# Editing a nanobody against a bacterial PilZ domain-containing protein

Target, a bacterial PilZ domain-containing protein: MKGNKVEISLNTPILIEVHEGEGPHKTREEAVTRIVGTVLDVSEAGLTVEWSELYNERRQKLAPPRRWVFLPLFKIDHCTALS

Starting nanobody: DVQLVESGGGLVQAGGSLRLSCAASGFTFSSNSMYWGRQAPGKGREWVSGIRGDGSKTAYASSVKGRFTISRDNAKNTLYLQMNNLKPEDTALYYCVKEGKISLDSPDNDYGYYYWGQGTQVTVSS

Folding the sequences together gives this model.
């Protein structure tokens, strides 16, 4: 539902490059497997979601800036509305 | 440079089988989820299947589930799609697809964040 806050589990992770905070060339990859965010758009092909929280495979919360992404339908394992 | 080279397409009768391959280079293959996509004549691109970097989880479009099997060989940097019980509606250009990384330090969000190969043609005759 457009406008709903949701928690999404992903079949395939989103790879995010994060800055390690030491030296301008030091980065690491994080594999995001769970997203909390707001649904911006719904289509037959998938969901557009503005994320507010990102979690890796180890359930560690990442500190992201707010961004939106398109998630193809088969990338979504399940999606739970949050009250 | 990311390179994705598909092969194994061809002409096959309905009910037949084909196995597609995708040779990948220019990135750490085993760390990346990979996908198959397709585009039928006169239609938009369609997602077909996806697989995690370690192969531990797969996903399929409902139209191919039970007939197609995605797999990967990380030692050979190769992605596969086994296509069984092919139907005329499976006729399409099939693409190997890699998901790109998102950089949180950049204001540019890469909306074409997937790398698509040139494709291999699959034609299913009745």
């Amino acid at each position: 539902m457009k406008g709903n806050k949701v928690e999404i589990s992903l079949n395939t992770p989103i790879l995010i490059e994060v800055h390690e905070g030491e030296g301008p060339h030091k980065t690491r990859e994080e594999a995001v497997t769970r997203i909390v965010g707001t649904v911006l758009d719904v289509s037959e092909a998938g969901l557009t979601v503005e994320w507010s929280e990102l979690y890796n495979e180890r359930r560690q919360k990442l500190a992201p800036p707010r961004r939106w992404v398109f998630l193809p339908l088969f990338k979504i394992d399940h999606c739970t509305a949050l009250s | 440079d990311v390179q994705l080279v598909e092969s194994g397409g061809g002409l096959v009768q309905a009910g037949g089988s084909l196995r597609l391959s995708c040779a990948a280079s220019g990135f750490t293959f085993s760390s990346n989820s990979m996908y198959w996509g397709r585009q039928a004549p006169g239609k938009g691109r369609e997602w077909v299947s996806g697989i995690r970097g370690d192969g531990s989880k797969t996903a399929y479009a409902s139209s191919v589930k039970g007939r197609f099997t995605i797999s990967r060989d990380n030692a050979k940097n190769t992605l596969y799609l086994q296509m069984n019980n092919l139907k005329p509606e499976d006729t399409a250009l099939y693409y190997c697809v890699k998901e790109g990384k998102i950089s949180l330090d950049s204001p540019d969000n890469d909306y074409g964040y997937y790398y698509w190969g040139q494709g291999t043609q699959v034609t299913v005759s009745s």

The site combined target strands, a loop carrying Asn11 and Thr12, and a helix carrying Phe74 and Lys75. The binder's third complementarity-determining region (CDR3) paired with the strand around target Leu15 and Glu17, while CDR1, CDR2 and framework Trp47 met the loop and helix. Numbering is sequential along each chain.

All structures and changes in binding were computed, and none was checked by experiment. Each trial edited the best design so far, the parent sequence, and its edits were carried forward only where stated.

## Trial 1

The binder was changed by Ser106→Ala + Tyr114→Leu in CDR3, and predicted binding was impaired. Position 106 lost its backbone hydrogen bond to target Arg67, and position 114 its glancing contact with target Pro72 and Lys75. Either loss may have mattered.

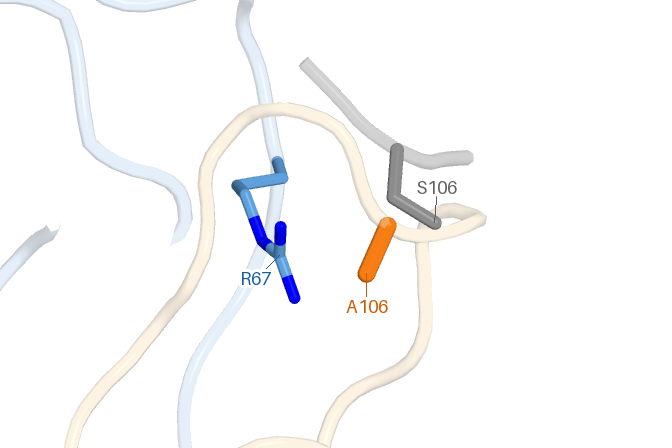
Ser106→Ala beside target Arg67, with the old side chain gray, the new one orange and target residues blue. Here and below, any dashes link polar atoms that lie close in one sampled model; some don't hold up in repeat predictions, and the text doesn't count them.

## Trial 2

As a result of Glu99→Arg in CDR3, predicted affinity fell sharply. Glu99 had formed a salt bridge with target Lys75, and the variant could not be placed reliably on the target. Reversing the charge probably turned attraction into repulsion.

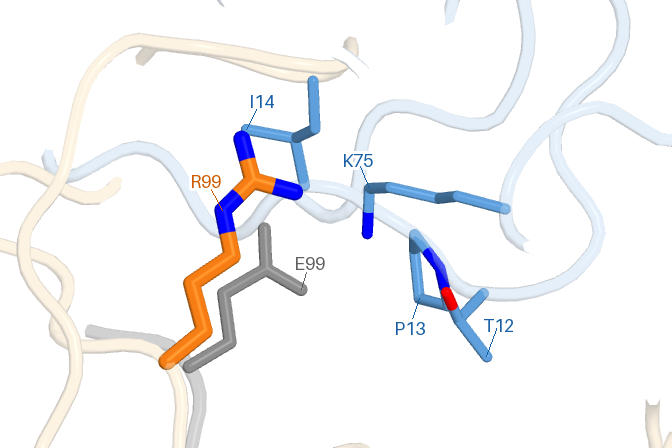
Glu99→Arg laid onto the earlier pose, with target Thr12, Pro13, Ile14 and Lys75.

## Trial 3

In modelled binding, the CDR1 variant Asn32→Gln + Tyr35→His was severely impaired. Asn32 had only grazed target Leu15, whereas Tyr35 had hydrogen-bonded to target Thr12 and Lys75 and packed against Phe74. No convincing complex emerged. Histidine may have lacked the reach, though the edits were not separated.

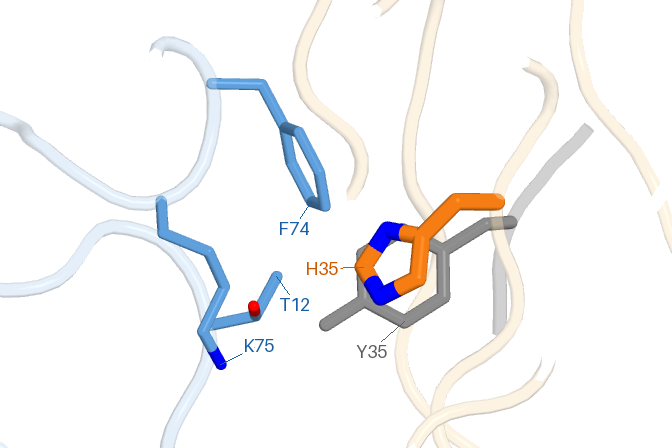
Tyr35→His with target Thr12, Phe74 and Lys75.

## Trial 4

Were Tyr35→Val + Gly100→Tyr adopted, the target was expected to be held more weakly. Valine still touched target Phe74 but had no hydroxyl to bond with Thr12 and Lys75. In CDR3, Tyr100 merely brushed target Leu15, as glycine had.

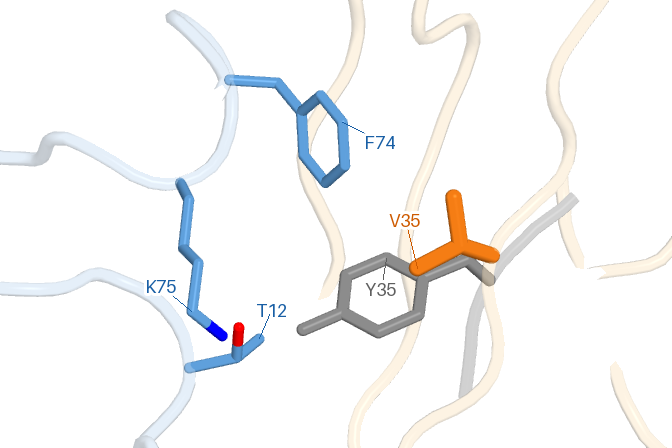
Tyr35→Val with target Thr12, Phe74 and Lys75.

## Trial 5

Calculations indicated that Ser103→Phe + Tyr111→Arg in CDR3 strongly favored complex formation, and both edits entered the parent sequence. Local contacts did not explain this: position 103 lost its backbone hydrogen bond to target Arg67, and position 111 left target Trp68. Elsewhere, binder Trp47 and Tyr113 gained packing on target Phe70 and Val69, respectively, while other contacts lapsed.

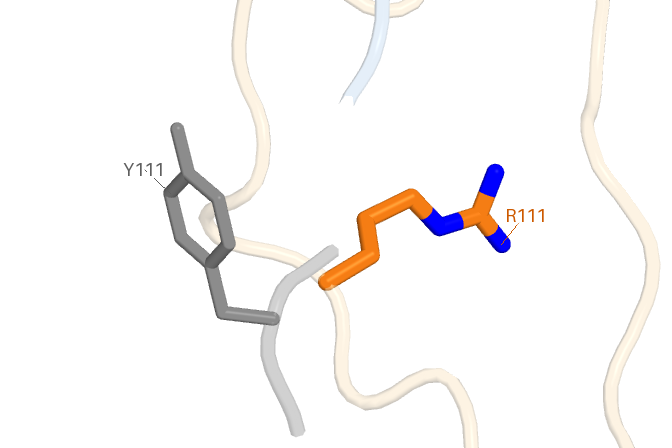
Tyr111→Arg, with the old binder laid onto the new pose and no target residue close enough to draw.

## Trial 6

Upon Glu99→Trp + Phe103→Tyr, the complex was predicted to form far less readily, and no dependable arrangement was found. Phe103 had scarcely reached target Glu17, so the likelier cause was replacing the charged partner of target Lys75 with a bulky, neutral ring.

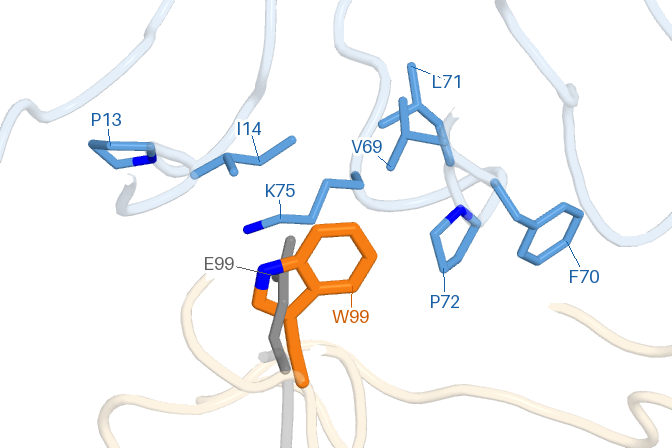
Glu99→Trp amid target residues including Ile14, Val69 and Lys75.

## Trial 7

The binder received Lys57→Leu + Ile102→Ala, and a large predicted impairment followed. In CDR2, Leu57 stayed against target Asn11 but lost lysine's hydrogen bond to it. In CDR3, Ala102 kept the backbone pairing and contact with target Ile16 and Trp51, although a methyl group presumably filled that space poorly.

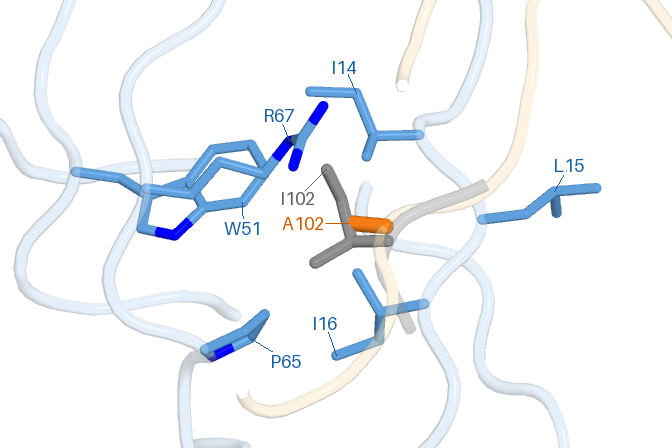
Ile102→Ala near target Ile14, Ile16 and Trp51.

## Trial 8

As a result of Ile102→Pro, computed affinity decreased greatly. The backbone hydrogen bond to target Glu17 survived, but the one to Leu15 vanished, along with packing on Ile16 and Trp51. Proline has no amide hydrogen to donate, which probably disrupted the strand pairing.

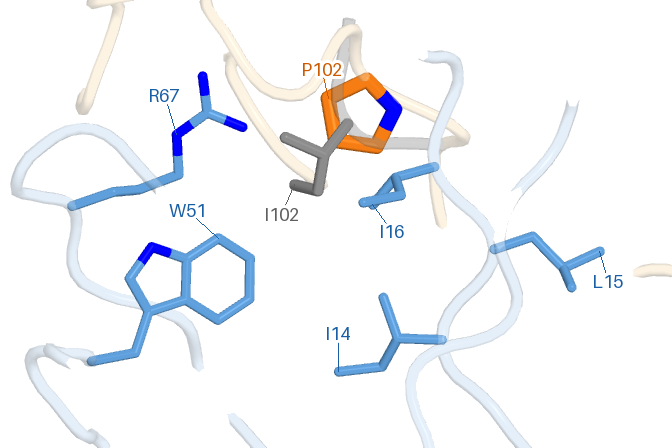
Ile102→Pro near target Leu15, Ile16 and Trp51.

## Trial 9

In predicted binding, the CDR3 variant Ser106→Leu + Asn109→Leu was impaired. Ser106 had hydrogen-bonded to target Arg67, and Asn109 to the backbone of target Trp68. Neither leucine made lasting contact, suggesting that this stretch suited small polar side chains.

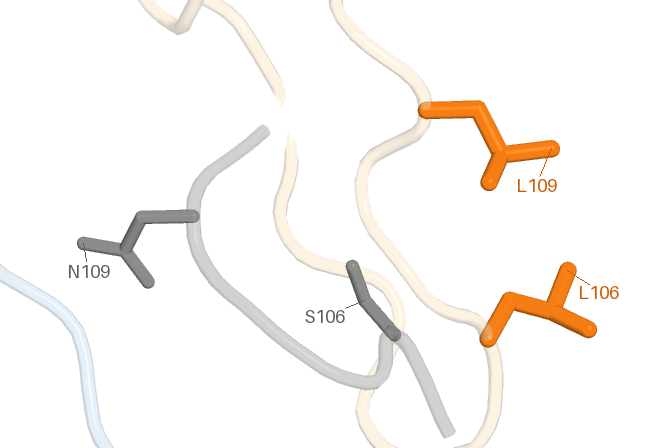
Ser106→Leu + Asn109→Leu, with the old binder laid onto the new pose and no target residue close enough to draw.

## Trial 10

Were Ser33→Tyr adopted in CDR1, the target was expected to be held far more weakly. Tyrosine kept contact with target Thr12 and added Phe74, but binder Tyr35 and Arg52 lost their respective hydrogen bonds to target Thr12 and Asn11. The ring apparently crowded its neighbors.

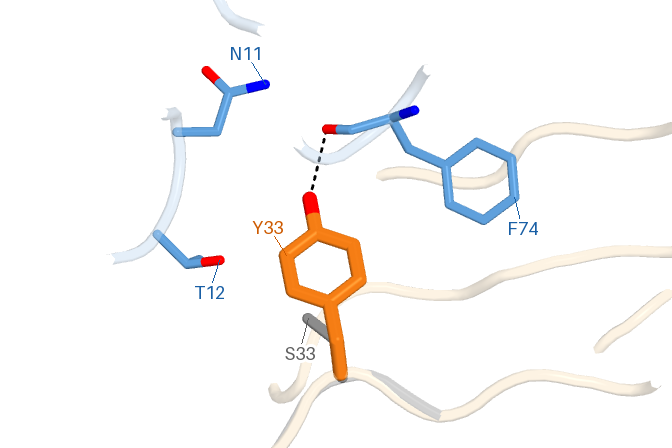
Ser33→Tyr with target Asn11, Thr12 and Phe74, the old binder laid onto the new pose.

## Trial 11

Calculations indicated that Phe103→Ser was roughly neutral toward complex formation, and Phe103 stayed. Serine exchanged a faint contact with target Glu17 for the earlier backbone hydrogen bond to Arg67. This reversal pointed to Tyr111→Arg as the source of the gain in trial 5, although Arg111 had no persistent target contact.

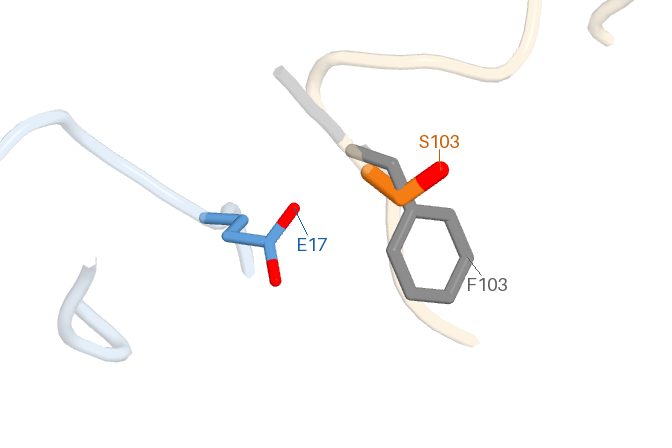
Phe103→Ser beside target Glu17.

## Trial 12

Upon Glu99→Ala + Pro107→Gly in CDR3, the modelled complex formed much less readily, with no trustworthy placement. Alanine could not make the salt bridge to target Lys75. Pro107 had only skimmed target Arg67, but glycine may also have loosened the loop.

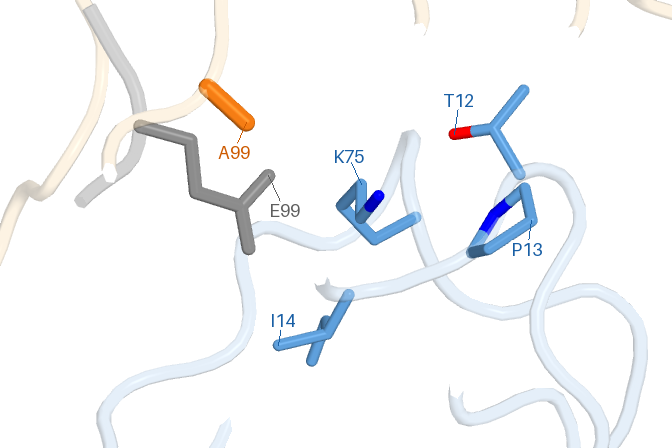
Glu99→Ala with target Thr12, Pro13, Ile14 and Lys75.

## Trial 13

The binder was changed by Ser31→Asp + Asp105→Pro, and predicted binding suffered. Position 31 in CDR1 remained peripheral. Pro105 packed on target His19 and Pro65, where aspartate had made no regular contact, but binder Ile102 lost packing on target Ile16, and binder Leu104 on target His19. Proline may have reshaped CDR3.

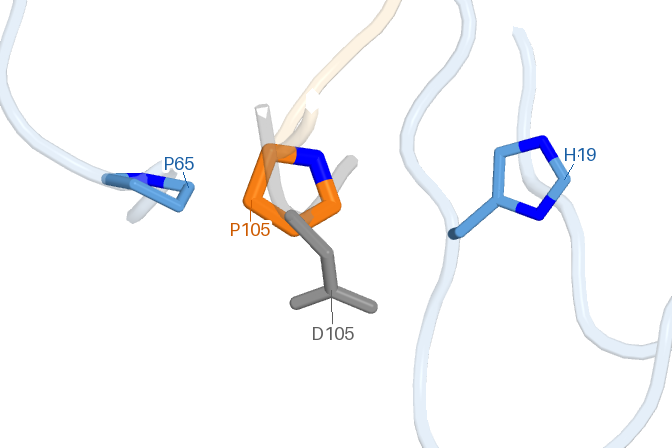
Asp105→Pro with target His19 and Pro65.

## Trial 14

As a result of Ile102→Phe, predicted affinity increased, and the edit joined the parent sequence. Phenylalanine preserved the backbone pairing and the packing on target Ile16 and Trp51, while also reaching Ile14, Arg67 and Val69. The ring probably filled this largely hydrophobic pocket more completely.

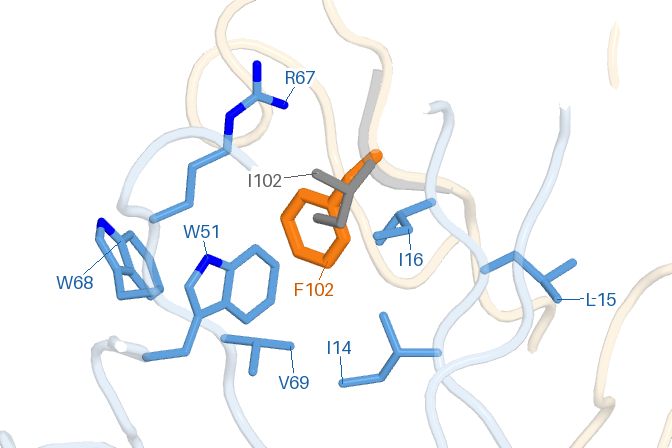
Ile102→Phe among target Ile14, Ile16, Trp51, Arg67 and Val69.

## Trial 15

In computed binding, the Tyr35→Asp variant was greatly impaired and could not be positioned with confidence. Tyrosine had linked target Thr12, Phe74 and Lys75. Although its charge complements lysine, aspartate was probably too short, and it offered no ring for packing.

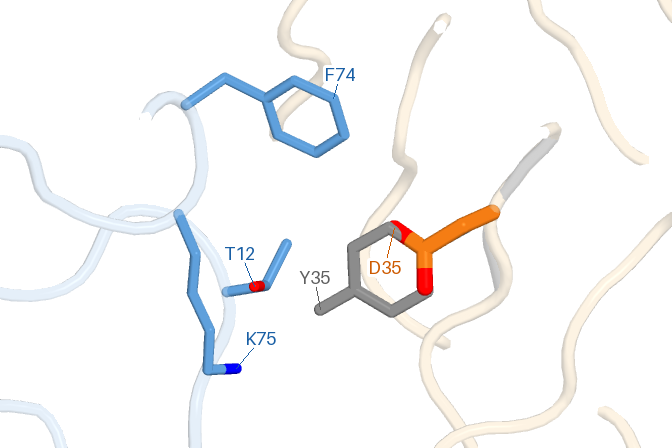
Tyr35→Asp laid onto the earlier pose, with target Thr12, Phe74 and Lys75.

## Trial 16

Were Ser33→Gln adopted, a far weaker hold on the target was predicted. Glutamine added a hydrogen bond to target Thr12, but binder Tyr35 lost its bonds to target Thr12 and Lys75, and binder Arg52 its bond to target Asn11. Again, a larger residue seemed to disturb the surrounding network.

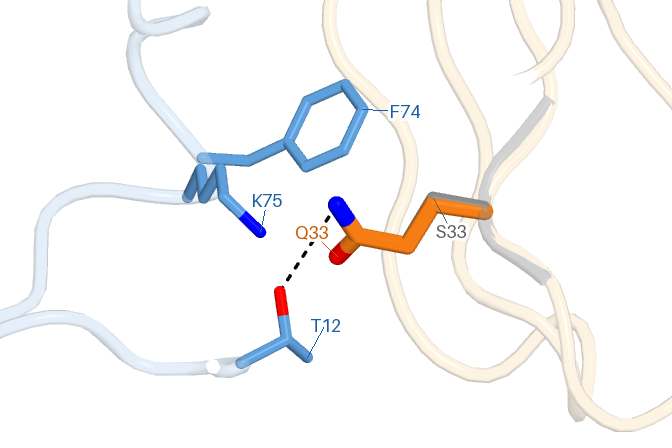
Ser33→Gln with target Thr12, Phe74 and Lys75, the old binder laid onto the new pose.

## Trial 17

Calculations indicated that Glu99→Asp + Leu104→Ile strongly disfavored complex formation. Asp99 retained the salt bridge to target Lys75. Ile104 lost backbone hydrogen bonds to target Glu17 and Arg67 and packing on Pro65, while binder Arg52 also lost contacts. The shorter acid, isoleucine's branching near the backbone, or both may have strained the fit.

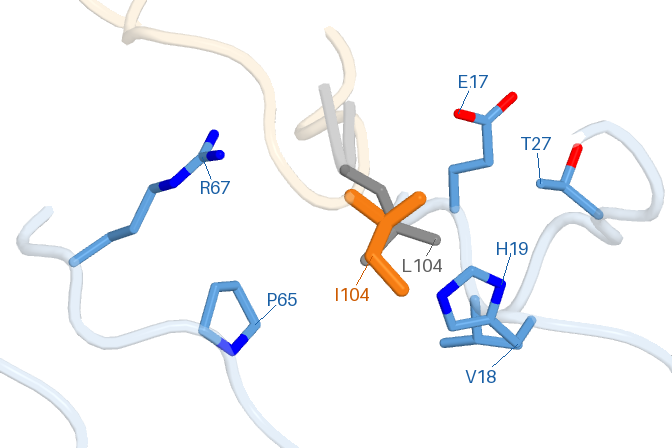
Leu104→Ile near target Glu17, His19, Pro65 and Arg67.

## Trial 18

Upon Lys101→Asp + Phe102→Asp, the complex was expected to form far less readily, and its geometry became uncertain. Lys101 had formed a salt bridge with target Glu29, and Phe102 had occupied the pocket. Charge repulsion and the cost of burying an acid were both plausible causes.

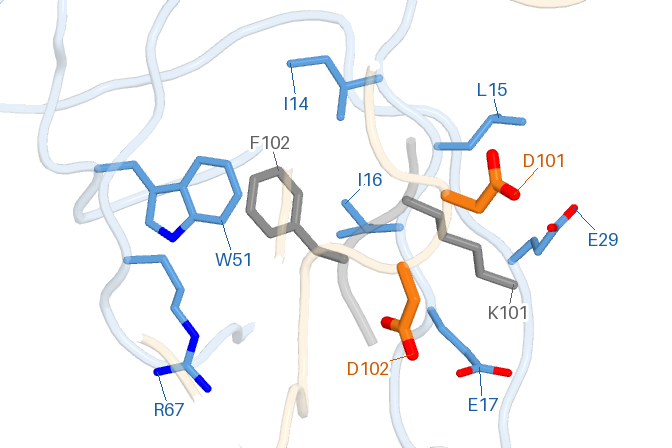
Lys101→Asp + Phe102→Asp near target Ile16, Glu17, Glu29 and Trp51.

## Trial 19

The binder was changed by Ala59→Leu + Leu104→Arg. Predicted binding was enhanced, and both edits were kept. In CDR2, Leu59 added target Asn11 to its contact with Phe74. Arg104 kept the backbone bond to target Glu17 and gave up Val18, Pro65 and Arg67, instead reaching Thr27 and hydrogen-bonding to the Pro24 backbone. Either longer side chain may have outweighed the lost bond between binder Tyr35 and target Lys75.

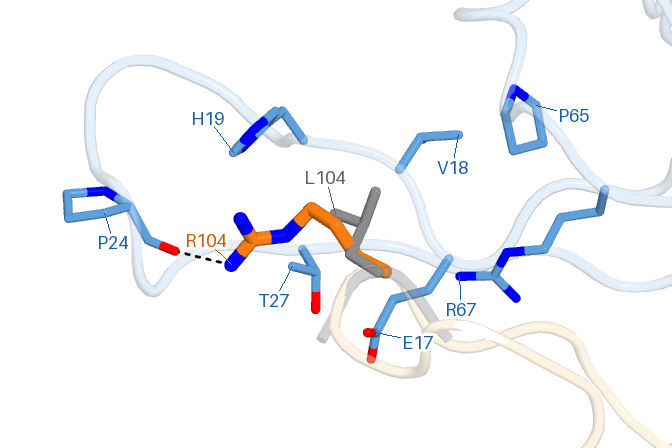
Leu104→Arg near target Glu17, His19, Pro24 and Thr27.

## What the target wants from a binder

The best design carried Ala59→Leu + Ile102→Phe + Ser103→Phe + Leu104→Arg + Tyr111→Arg. Its interface was modelled with confidence, and its predicted binding was far better than at the start.

Final sequence: DVQLVESGGGLVQAGGSLRLSCAASGFTFSSNSMYWGRQAPGKGREWVSGIRGDGSKTLYASSVKGRFTISRDNAKNTLYLQMNNLKPEDTALYYCVKEGKFFRDSPDNDRGYYYWGQGTQVTVSS

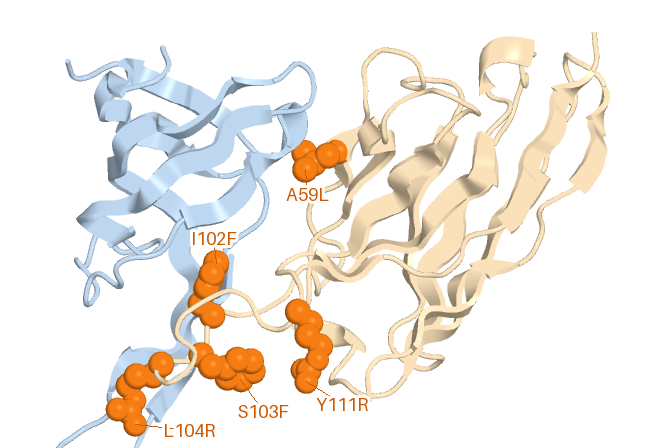
The final complex, with the target pale blue, the binder pale orange and side chains that differ from the start as orange spheres.

The predictions favored a CDR3 whose backbone paired with target Leu15 and Glu17, with a large hydrophobic residue at binder position 102, phenylalanine being the best tried. Complementary charges lay alongside: binder Glu99 met target Lys75, and binder Lys101 met target Glu29. Around target Asn11, Thr12 and Phe74, the favored binder kept a small Ser33, aromatic Tyr35 and Trp47, and hydrogen-bonding Arg52 and Lys57.

Binder Leu59 and Arg104 were favored as a pair, as were polar Ser106 and Asn109. Position 103 accepted serine or phenylalanine, and arginine appeared preferable to tyrosine at 111 for reasons the contacts left unclear. The predictions argued against enlarging Ser33, replacing Tyr35 or Glu99, putting proline at 102, or placing acids at 101 and 102 together.